# Reading an antibody interface, mutation by mutation

## The starting design

The target is a T9SS type A sorting domain-containing protein from Xylanibacter muris, possibly a single domain of it. The binder is an antibody Fv, numbered sequentially along each chain.

Target: PNPFVTSTDIKVNIPTSANTAMLNIYDLSGKQIKSIQVNERGEHSIYVTSESLAPGMYIYSLIIDGKLIDTKRMVVTQ

Starting design: VH: QVQLQESGPGLVKPSETLSLTCSISGVSISDYLWSWIRQSPGKGLEWIGYIYYGGKTNYNPSLKSRLTISVDTSKNQFSLKITSVTAADTAVYYCASRDYDSIFAFEYWGQGTPVTVSS VL: EIVLTQSPATLSVSPGGRASLSCRASQSIEYALSWYQQKPGQAPRLVIYGASYLETDISPRFSGSRSGTDFNLTISRMQSGDFAVYFCQQSHNGTYTFGQGTKLEIK

Computed backbone of the complex, before any changes:
């Protein structure tokens, strides 16, 4: 879910040919808060918790082989 | 359409305070990160600082001790103050912005306003 | 602090030709590199973000690429409106620096 209180699942589809895949989480200024290495390929969900995230708005980006694929907003609530 | 326009004095005396305002139209100020950037022949483009959601700021460390960036939501404006100016602060000053969904580049810029620091 | 070094300082290209501009980061910035075009008397204009993504309304004759900390902007089939100064900009981890610029001029 988005917004979420404790956790959410982010659906992704990562090519089997990808060497690296990262899900990066930033605050609204662009400062990196978390970086999650994604080892699975194909369609799946990435589990993200609110641990270490204060309530507020954040940006997440999927980076495959060092290339930005997508950027979306997410909201953490109480 | 996001539109930005810088305004303020074009001439400032050494040791005094440079004060500029950026007027914003076409968007809500709360949906964007608002930045000041300057350009001079000696230093090229230099990021000064930004203000974003909740009034949070981040300043270029080389200028931080002399900077204040603030927002006036009632006027849909944000401002820059640089204290104790010297000739090194002579530049064209731009306000610029990005929305929060964009990848970290400044999509919108004002036309720029020249500021000279001179006796 | 992250330093961006652009080369060459000036590049001369004939109309219809191909230009390749380089920007090197002093440390890893991943994909956080953007390119701007600036014409005399105008503000910079965003052309590429995220190392390789075209900004809205920018011709696909522009392309960006990355190899490690080396970034390139390529402009094919140069038109009169492409002759300008180009700046790279990093946005890694919430800070910003700009390269010193490459002037792209008519040969």
């Amino acid at each position: 879910p988005n917004p979420f209180v404790t956790s959410t699942d982010i659906k992704v589809n990562i090519p089997t040919s990808a060497n690296t895949a990262m899900l990066n989480i930033y605050d609204l200024s662009g400062k990196q808060i978390k970086s999650i290495q994604v080892n699975e390929r194909g369609e799946h969900s990435i589990y993200v918790t609110s641990e270490s995230l204060a309530p507020g708005m954040y940006i997440y980006s999927l980076i495959i082989d060092g290339k930005l694929i997508d950027t979306k907003r997410m909201v953490v609530t109480q | 359409q996001v539109q930005l326009q810088e305004s303020g004095p074009g001439l400032v005396k050494p040791s005094e305070t440079l004060s500029l305002t950026c007027s914003i139209s076409g968007v809500s100020i709360s949906d964007y990160l608002w930045s000041w950037i300057r350009q001079s022949p000696g230093k090229g483009l230099e990021w000064i600082g930004y203000i974003y959601y909740g009034g949070k700021t981040n300043y270029n460390p080389s200028l931080k001790s002399r900077l204040t960036i603030s927002v006036d939501t009632s006027k849909n404006q944000f401002s820059l103050k640089i204290t104790s100016v010297t000739a090194a602060d002579t530049a064209v000053y731009y306000c610029a912005s990005r929305d929060y969904d964009s990848i970290f580049a400044f999509e919108y810029w004002g036309q720029g306003t020249p500021v000279t620091v001179s006796s | 602090e992250i330093v961006l070094t652009q080369s060459p300082a000036t590049l001369s290209v004939s109309p219809g030709g191909r230009a390749s501009l380089s920007c090197r980061a002093s440390q890893s910035i991943e994909y956080a590199l953007s390119w701007y075009q600036q014409k005399p008397g105008q503000a910079p204009r965003l052309v590429i973000y995220g190392a390789s993504y075209l900004e809205t309304d920018i011709s696909p004759r522009f392309s960006g690429s990355r190899s490690g900390t080396d970034f390139n902007l390529t402009i094919s089939r140069m038109q009169s409106g492409d002759f300008a100064v180009y700046f790279c900009q990093q946005s890694h981890n919430g800070t910003y620096t700009f390269g010193q610029g490459t002037k792209l001029e008519i040969k």

Nothing here is measured: every structure and effect is a computed prediction.

The heavy chain gathers around target L28 and S29. Heavy L33, Y50, Y52, Y53 and Y100 pack there, R98 hydrogen-bonds to the L28 backbone, and D101 forms a salt bridge with target R73. Light Y31 and Y53 lie against target L68, while light R66, N93 and G94 bond to the backbones of target G66, Q32 and G30, respectively.

Each trial mutates the best design so far, called the reference.

## Trial 1: light H92F

Changing H to F at position 92, in light CDR3, is predicted to be neutral. Neither ring makes a steady contact with the target, which probably explains the indifference. The reference stays.

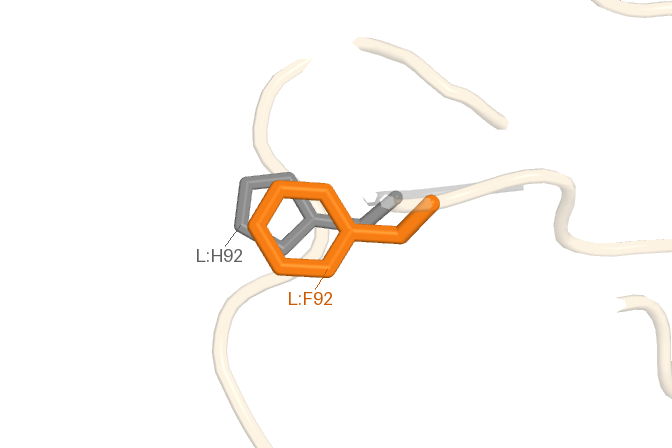
Light H92F has no target residue close enough to draw; the close-ups show old side chains in gray, new ones in orange and target residues in blue. Only one of the repeated predictions is pictured each time, with dashes for its possible hydrogen bonds; some don't hold up in repeat predictions, and the text doesn't count them.

## Trial 2: heavy Y52G and Y53W

Heavy CDR2 takes Y to G at position 52 and Y to W at 53. The predicted effect is strongly negative. Both tyrosines pack against target L28 in the reference, but the variant has no reliable placement. Removing one ring and enlarging its neighbor may each disturb that fit. Neither mutation is kept.

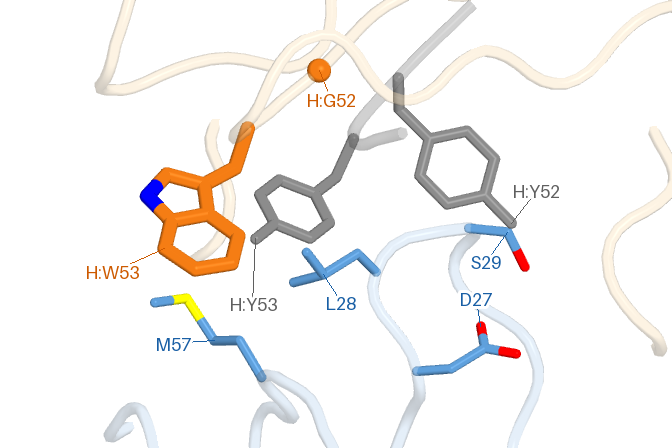
Heavy Y52G and Y53W beside target D27, L28, S29 and M57.

## Trial 3: heavy Y53D and Y100F

With Y to D at position 53 in heavy CDR2 and Y to F at 100 in CDR3, predicted affinity is essentially unchanged. D53 still meets target L28 but misses M57. F100 covers L28 and R73 as tyrosine does, suggesting that the hydroxyl contributes little. The reference stands.

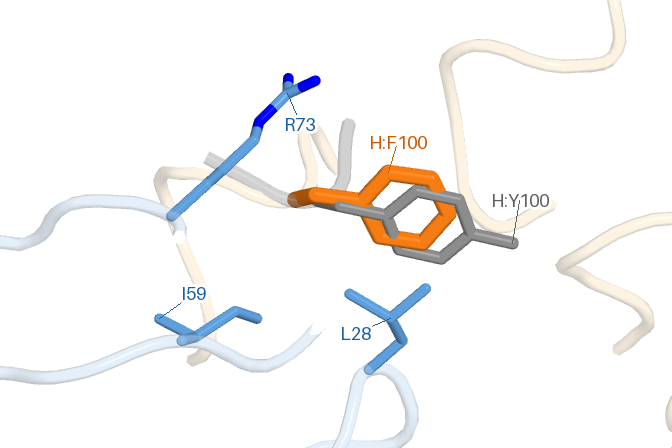
Heavy Y100F with target L28, I59 and R73.

## Trial 4: light Y53N and H92F

Y to N at position 53 in light CDR2, together with H to F at 92, is expected to enhance affinity. N53 preserves the hydrogen bond to the target L68 backbone, and light Y49 takes over packing against L68. Light R66 loses its bond to target G66.

F92 still has no steady contact and is neutral alone, so N53 is the likelier cause. Both mutations enter the reference.

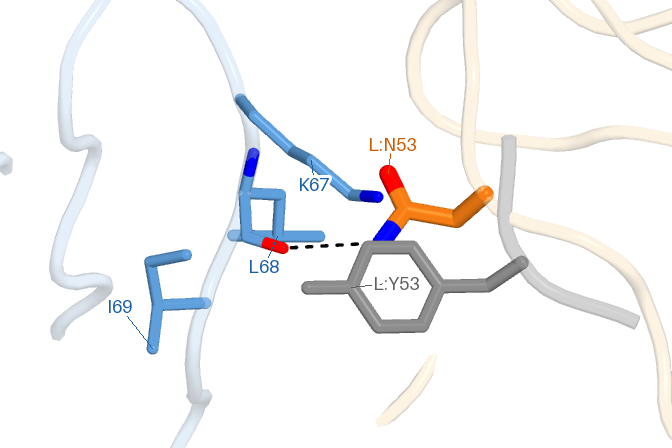
Light Y53N near target K67, L68 and I69.

## Trial 5: heavy Y100P and light G94Y

The CDR3 loops receive Y to P at heavy position 100 and G to Y at light 94. This variant is far inferior by the score and cannot be placed with confidence. In the reference, Y100 covers target L28 and R73, and G94 pairs its backbone with target G30. Proline may distort one loop, or tyrosine may crowd the other. Both are dropped.

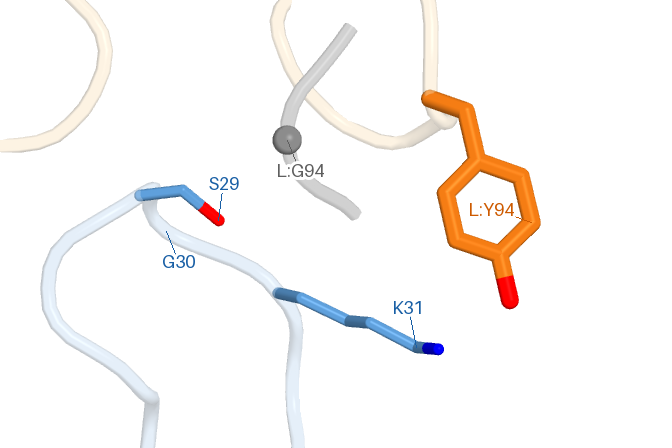
Light G94Y, with the variant laid onto the earlier pose, near target S29, G30 and K31.

## Trial 6: heavy L33G and Y52D, light Y31W and N93Y

The heavy chain takes L to G at position 33 (CDR1) and Y to D at 52; the light takes Y to W at 31 (CDR1) and N to Y at 93 (CDR3). The set is predicted to be deleterious.

Heavy G33 has no steady contact, and heavy D52 and Y50 lose target S29. Light W31 retains packing on target I63 and L68 but not the bond to Y26, while light Y93 gives up the Q32 backbone bond. New packing by heavy Y100 and F104 apparently cannot compensate. The reference is retained.

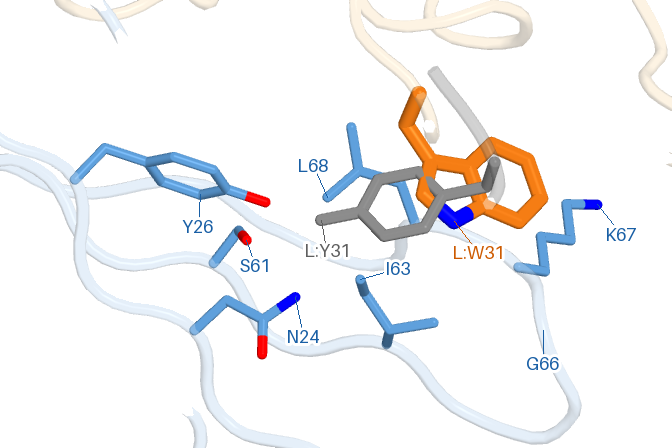
Light Y31W among target N24, Y26, I63 and L68.

## Trial 7: heavy Y50M and Y52T, light S52D and N93S

Here heavy CDR2 has Y to M at position 50 and Y to T at 52, with S to D at light 52 (CDR2) and N to S at light 93. Together they are expected to reduce affinity.

Light D52 gains a salt bridge with target K67, and light S93 keeps the Q32 bond. Heavy M50 still touches target S29, but T52 does not, and heavy Y53 leaves L28 and M57. The thinner aromatic cover may outweigh the new charge pair. Nothing carries forward.

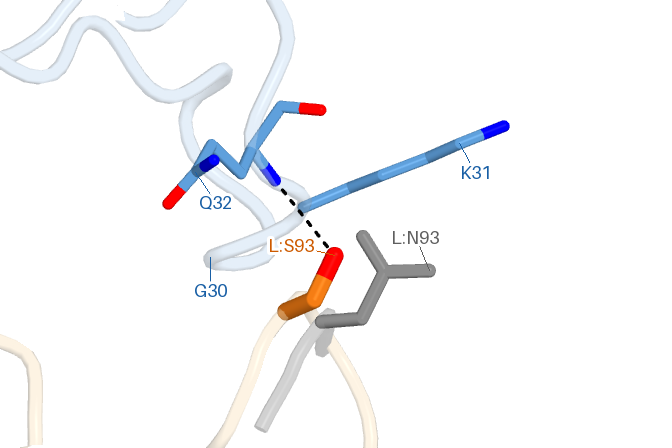
Light N93S alongside target G30, K31 and Q32.

## Trial 8: heavy Y53D and N58D

The predicted effect of Y to D at position 53 and N to D at 58, both in heavy CDR2, is positive. D53 again holds target L28 without M57. D58 grazes target K31, which N58 does not steadily reach, and heavy D99 gains a salt bridge with target R73. Added negative charge plausibly suits these basic residues, though neither mutation is tested alone. Both join the reference.

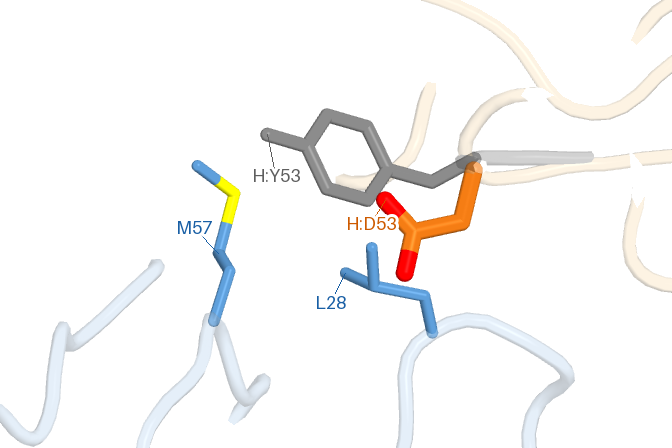
Heavy Y53D next to target L28 and M57.

## Trial 9: light N93D

N to D at light position 93 is predicted to be beneficial. The residue loses its bond to the target Q32 backbone and only brushes K31. Elsewhere, light E30 gains hydrogen bonds to target Q32 and S35, and light S52 to the G66 backbone. Target R73 loses its bridge to heavy D99 and its packing with heavy Y100 and D101.

The gain may come from this resettling or from attraction to K31; the local contact alone does not explain it. D93 is kept.

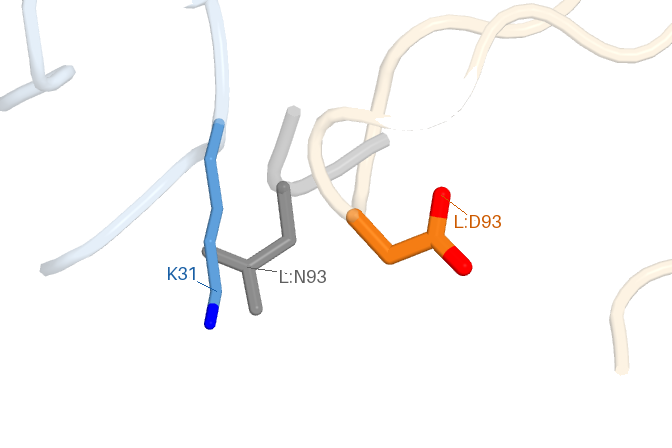
Light N93D near target K31, with the old binder laid onto the new pose.

## Trial 10: heavy Y50W, Y52F and R98G, light F92L

Heavy mutations Y to W at position 50, Y to F at 52 and R to G at 98 (CDR3) accompany F to L at light 92. The combination is expected to reduce affinity sharply, and no dependable pose emerges.

In the reference, the tyrosines cover target S29, R98 bonds to the L28 backbone, and F92 now packs against Q32 and pairs with its backbone. Glycine cannot supply arginine's side-chain bond, but the blame cannot be apportioned. All are discarded.

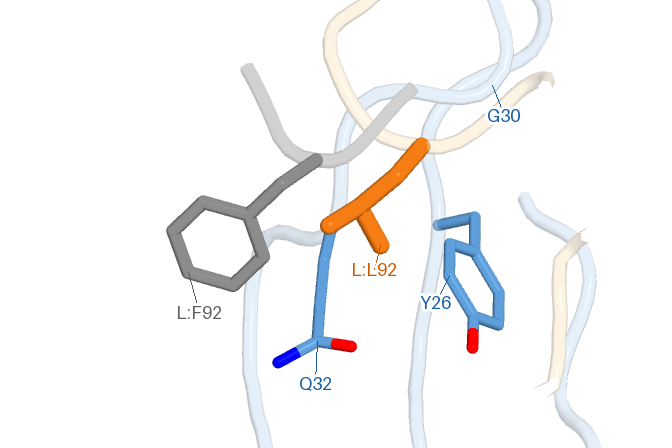
Light F92L with target Y26, G30 and Q32.

## Trial 11: heavy Y52W and light F92W

Y to W at heavy position 52 with F to W at light 92 is predicted to be strongly deleterious. Heavy W52 still packs against target L28 and S29, and light W92 against Q32. However, the backbone bond to Q32 disappears, heavy D53 leaves L28, and light E30 loses target S35. The larger rings may push their neighbors out of position. The reference stays.

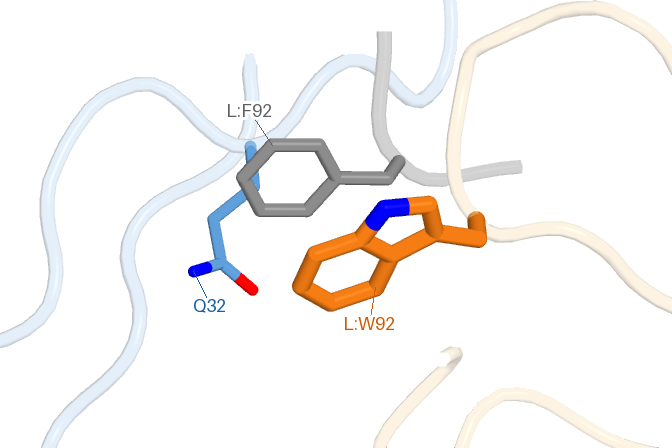
Light F92W against target Q32.

## Trial 12: heavy L33F

L to F at heavy position 33 is far inferior by the score. Its packing moves from target S29 to L28, while heavy I103 loses target T71 and light E30 loses S35. Such distant changes from one mutation suggest that the ring shifts the whole fit. Leucine remains.

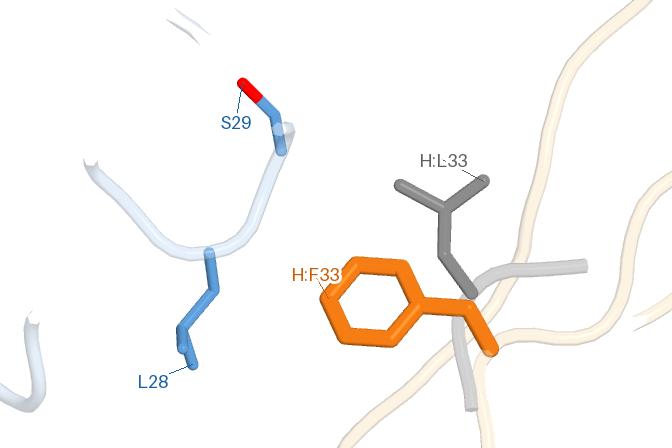
Heavy L33F beside target L28 and S29.

## Trial 13: light E30S

For E to S at position 30, in light CDR1, the predicted effect is negligible. Serine keeps the hydrogen bond to target Q32 and loses the one to S35, so that bond and the negative charge both seem dispensable. The reference keeps E30.

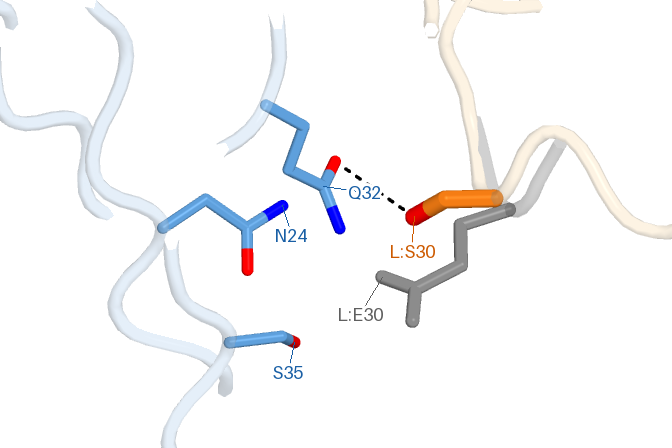
Light E30S near target N24, Q32 and S35.

## Trial 14: light E30Y, Y31V, N53D and Y96Q

The light chain takes E to Y at position 30, Y to V at 31, N to D at 53 and Y to Q at 96 (CDR3). The predicted effect is strongly negative.

Y30 trades its hydrogen bonds for packing on target M22 and I63, and V31 still meets I63 and G66. D53, lacking asparagine's donor group, loses the target L68 backbone bond, and Q96 loses the one to S29. Light D93 and G94 regain backbone bonds, apparently without making up the loss. None is adopted.

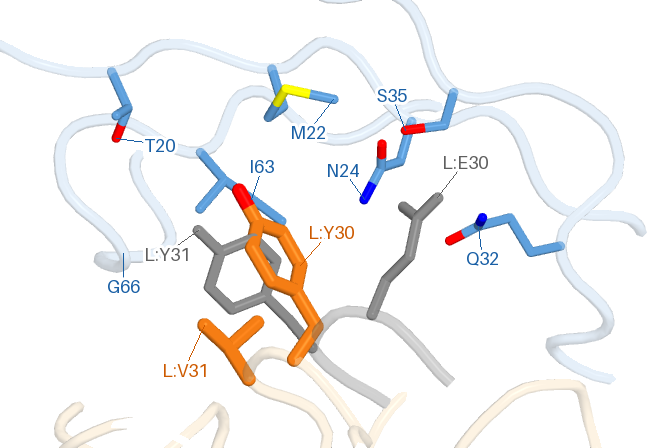
Light E30Y and Y31V facing target M22, Q32, S35, I63 and G66.

## Trial 15: heavy R98K, light E30H, G94N and Y96S

R to K at heavy position 98 comes with light E to H at 30, G to N at 94 and Y to S at 96. Expected affinity falls steeply, and the pose is unresolved. In the reference, R98 and Y96 bond to the backbones of target L28 and S29, and their shorter replacements may not reach. N94 could also crowd that loop. The reference is unchanged.

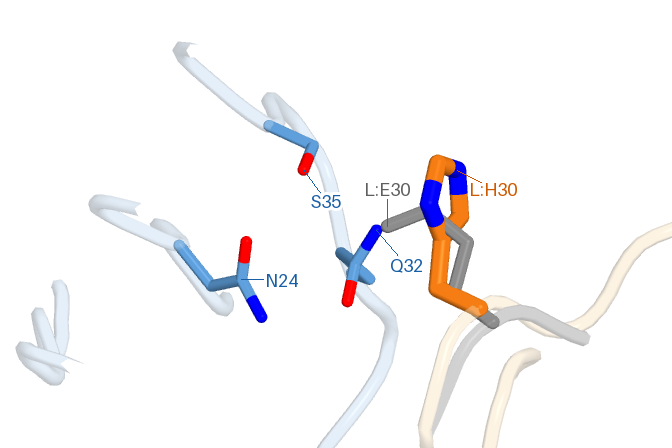
Light E30H with target N24, Q32 and S35.

## Trial 16: heavy F106W and E107Y, light E30S and S52K

Heavy CDR3 takes F to W at position 106 and E to Y at 107, alongside light E to S at 30 and S to K at 52. This variant is superior by the score.

Light K52 replaces serine's bonds to target G66 and K67 with a bond to the D65 backbone and packing on G66. Light S30 retains target Q32. Heavy D31 gains a salt bridge with target R73, while heavy I103 leaves I59 and T71. Heavy 106 and 107 have no steady target contact before or after, so any effect is probably indirect. No single mutation can take the credit, and all are kept.

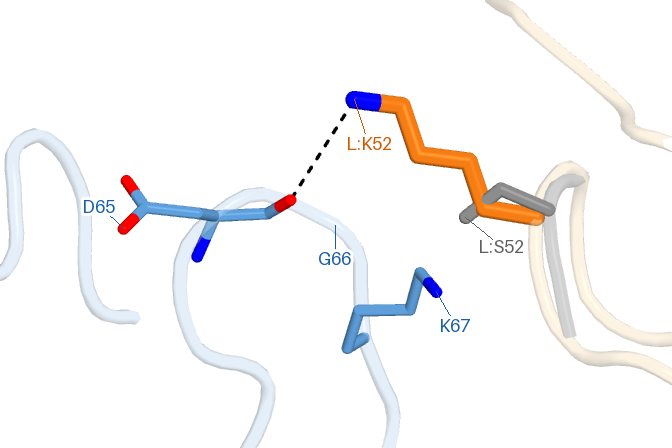
Light S52K beside target D65, G66 and K67.

## The final design

The best design comes from trial 16, with a confidently modelled interface and a far better prediction than the start. It carries heavy Y53D, N58D, F106W and E107Y, and light E30S, S52K, Y53N, H92F and N93D.

Final design: VH: QVQLQESGPGLVKPSETLSLTCSISGVSISDYLWSWIRQSPGKGLEWIGYIYDGGKTDYNPSLKSRLTISVDTSKNQFSLKITSVTAADTAVYYCASRDYDSIFAWYYWGQGTPVTVSS VL: EIVLTQSPATLSVSPGGRASLSCRASQSISYALSWYQQKPGQAPRLVIYGAKNLETDISPRFSGSRSGTDFNLTISRMQSGDFAVYFCQQSFDGTYTFGQGTKLEIK

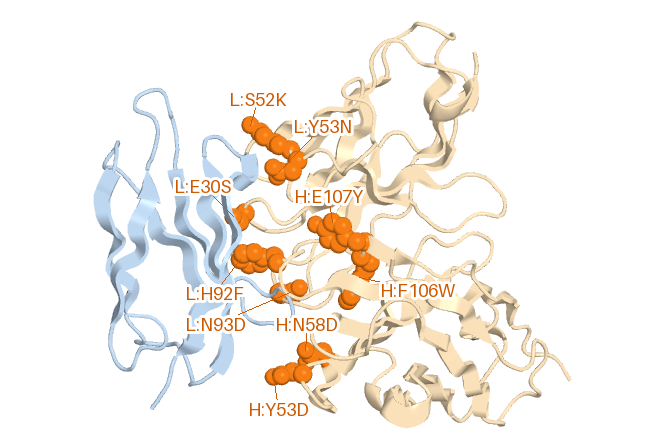
The final complex, with the target pale blue, the binder pale orange and side chains that differ from the start as orange spheres.

## What this target wants

The predictions favor a close fit around target L28 and S29: leucine at heavy 33, tyrosines at heavy 50 and 52, an aromatic ring at heavy 100, and backbone bonds from heavy R98 and light Y96. Hydrophobic heavy I103 and F104 and light Y31 cover target Y26, L68 and I63.

Around this core, they favor acidic residues near target R73 (heavy D31 and D101) and K31 (heavy D58 and light D93). Light 53 suits a hydrogen-bond donor for the target L68 backbone, and light K52 fits by D65. At target Q32, light F92 supplies packing, and serine suffices at light 30.

The clearest thing to avoid is phenylalanine at heavy 33. Every variant altering heavy 52 or 98, or light 94 or 96, also fares worse, though always alongside other mutations. Larger rings or an extra salt bridge do not by themselves ensure better predicted affinity.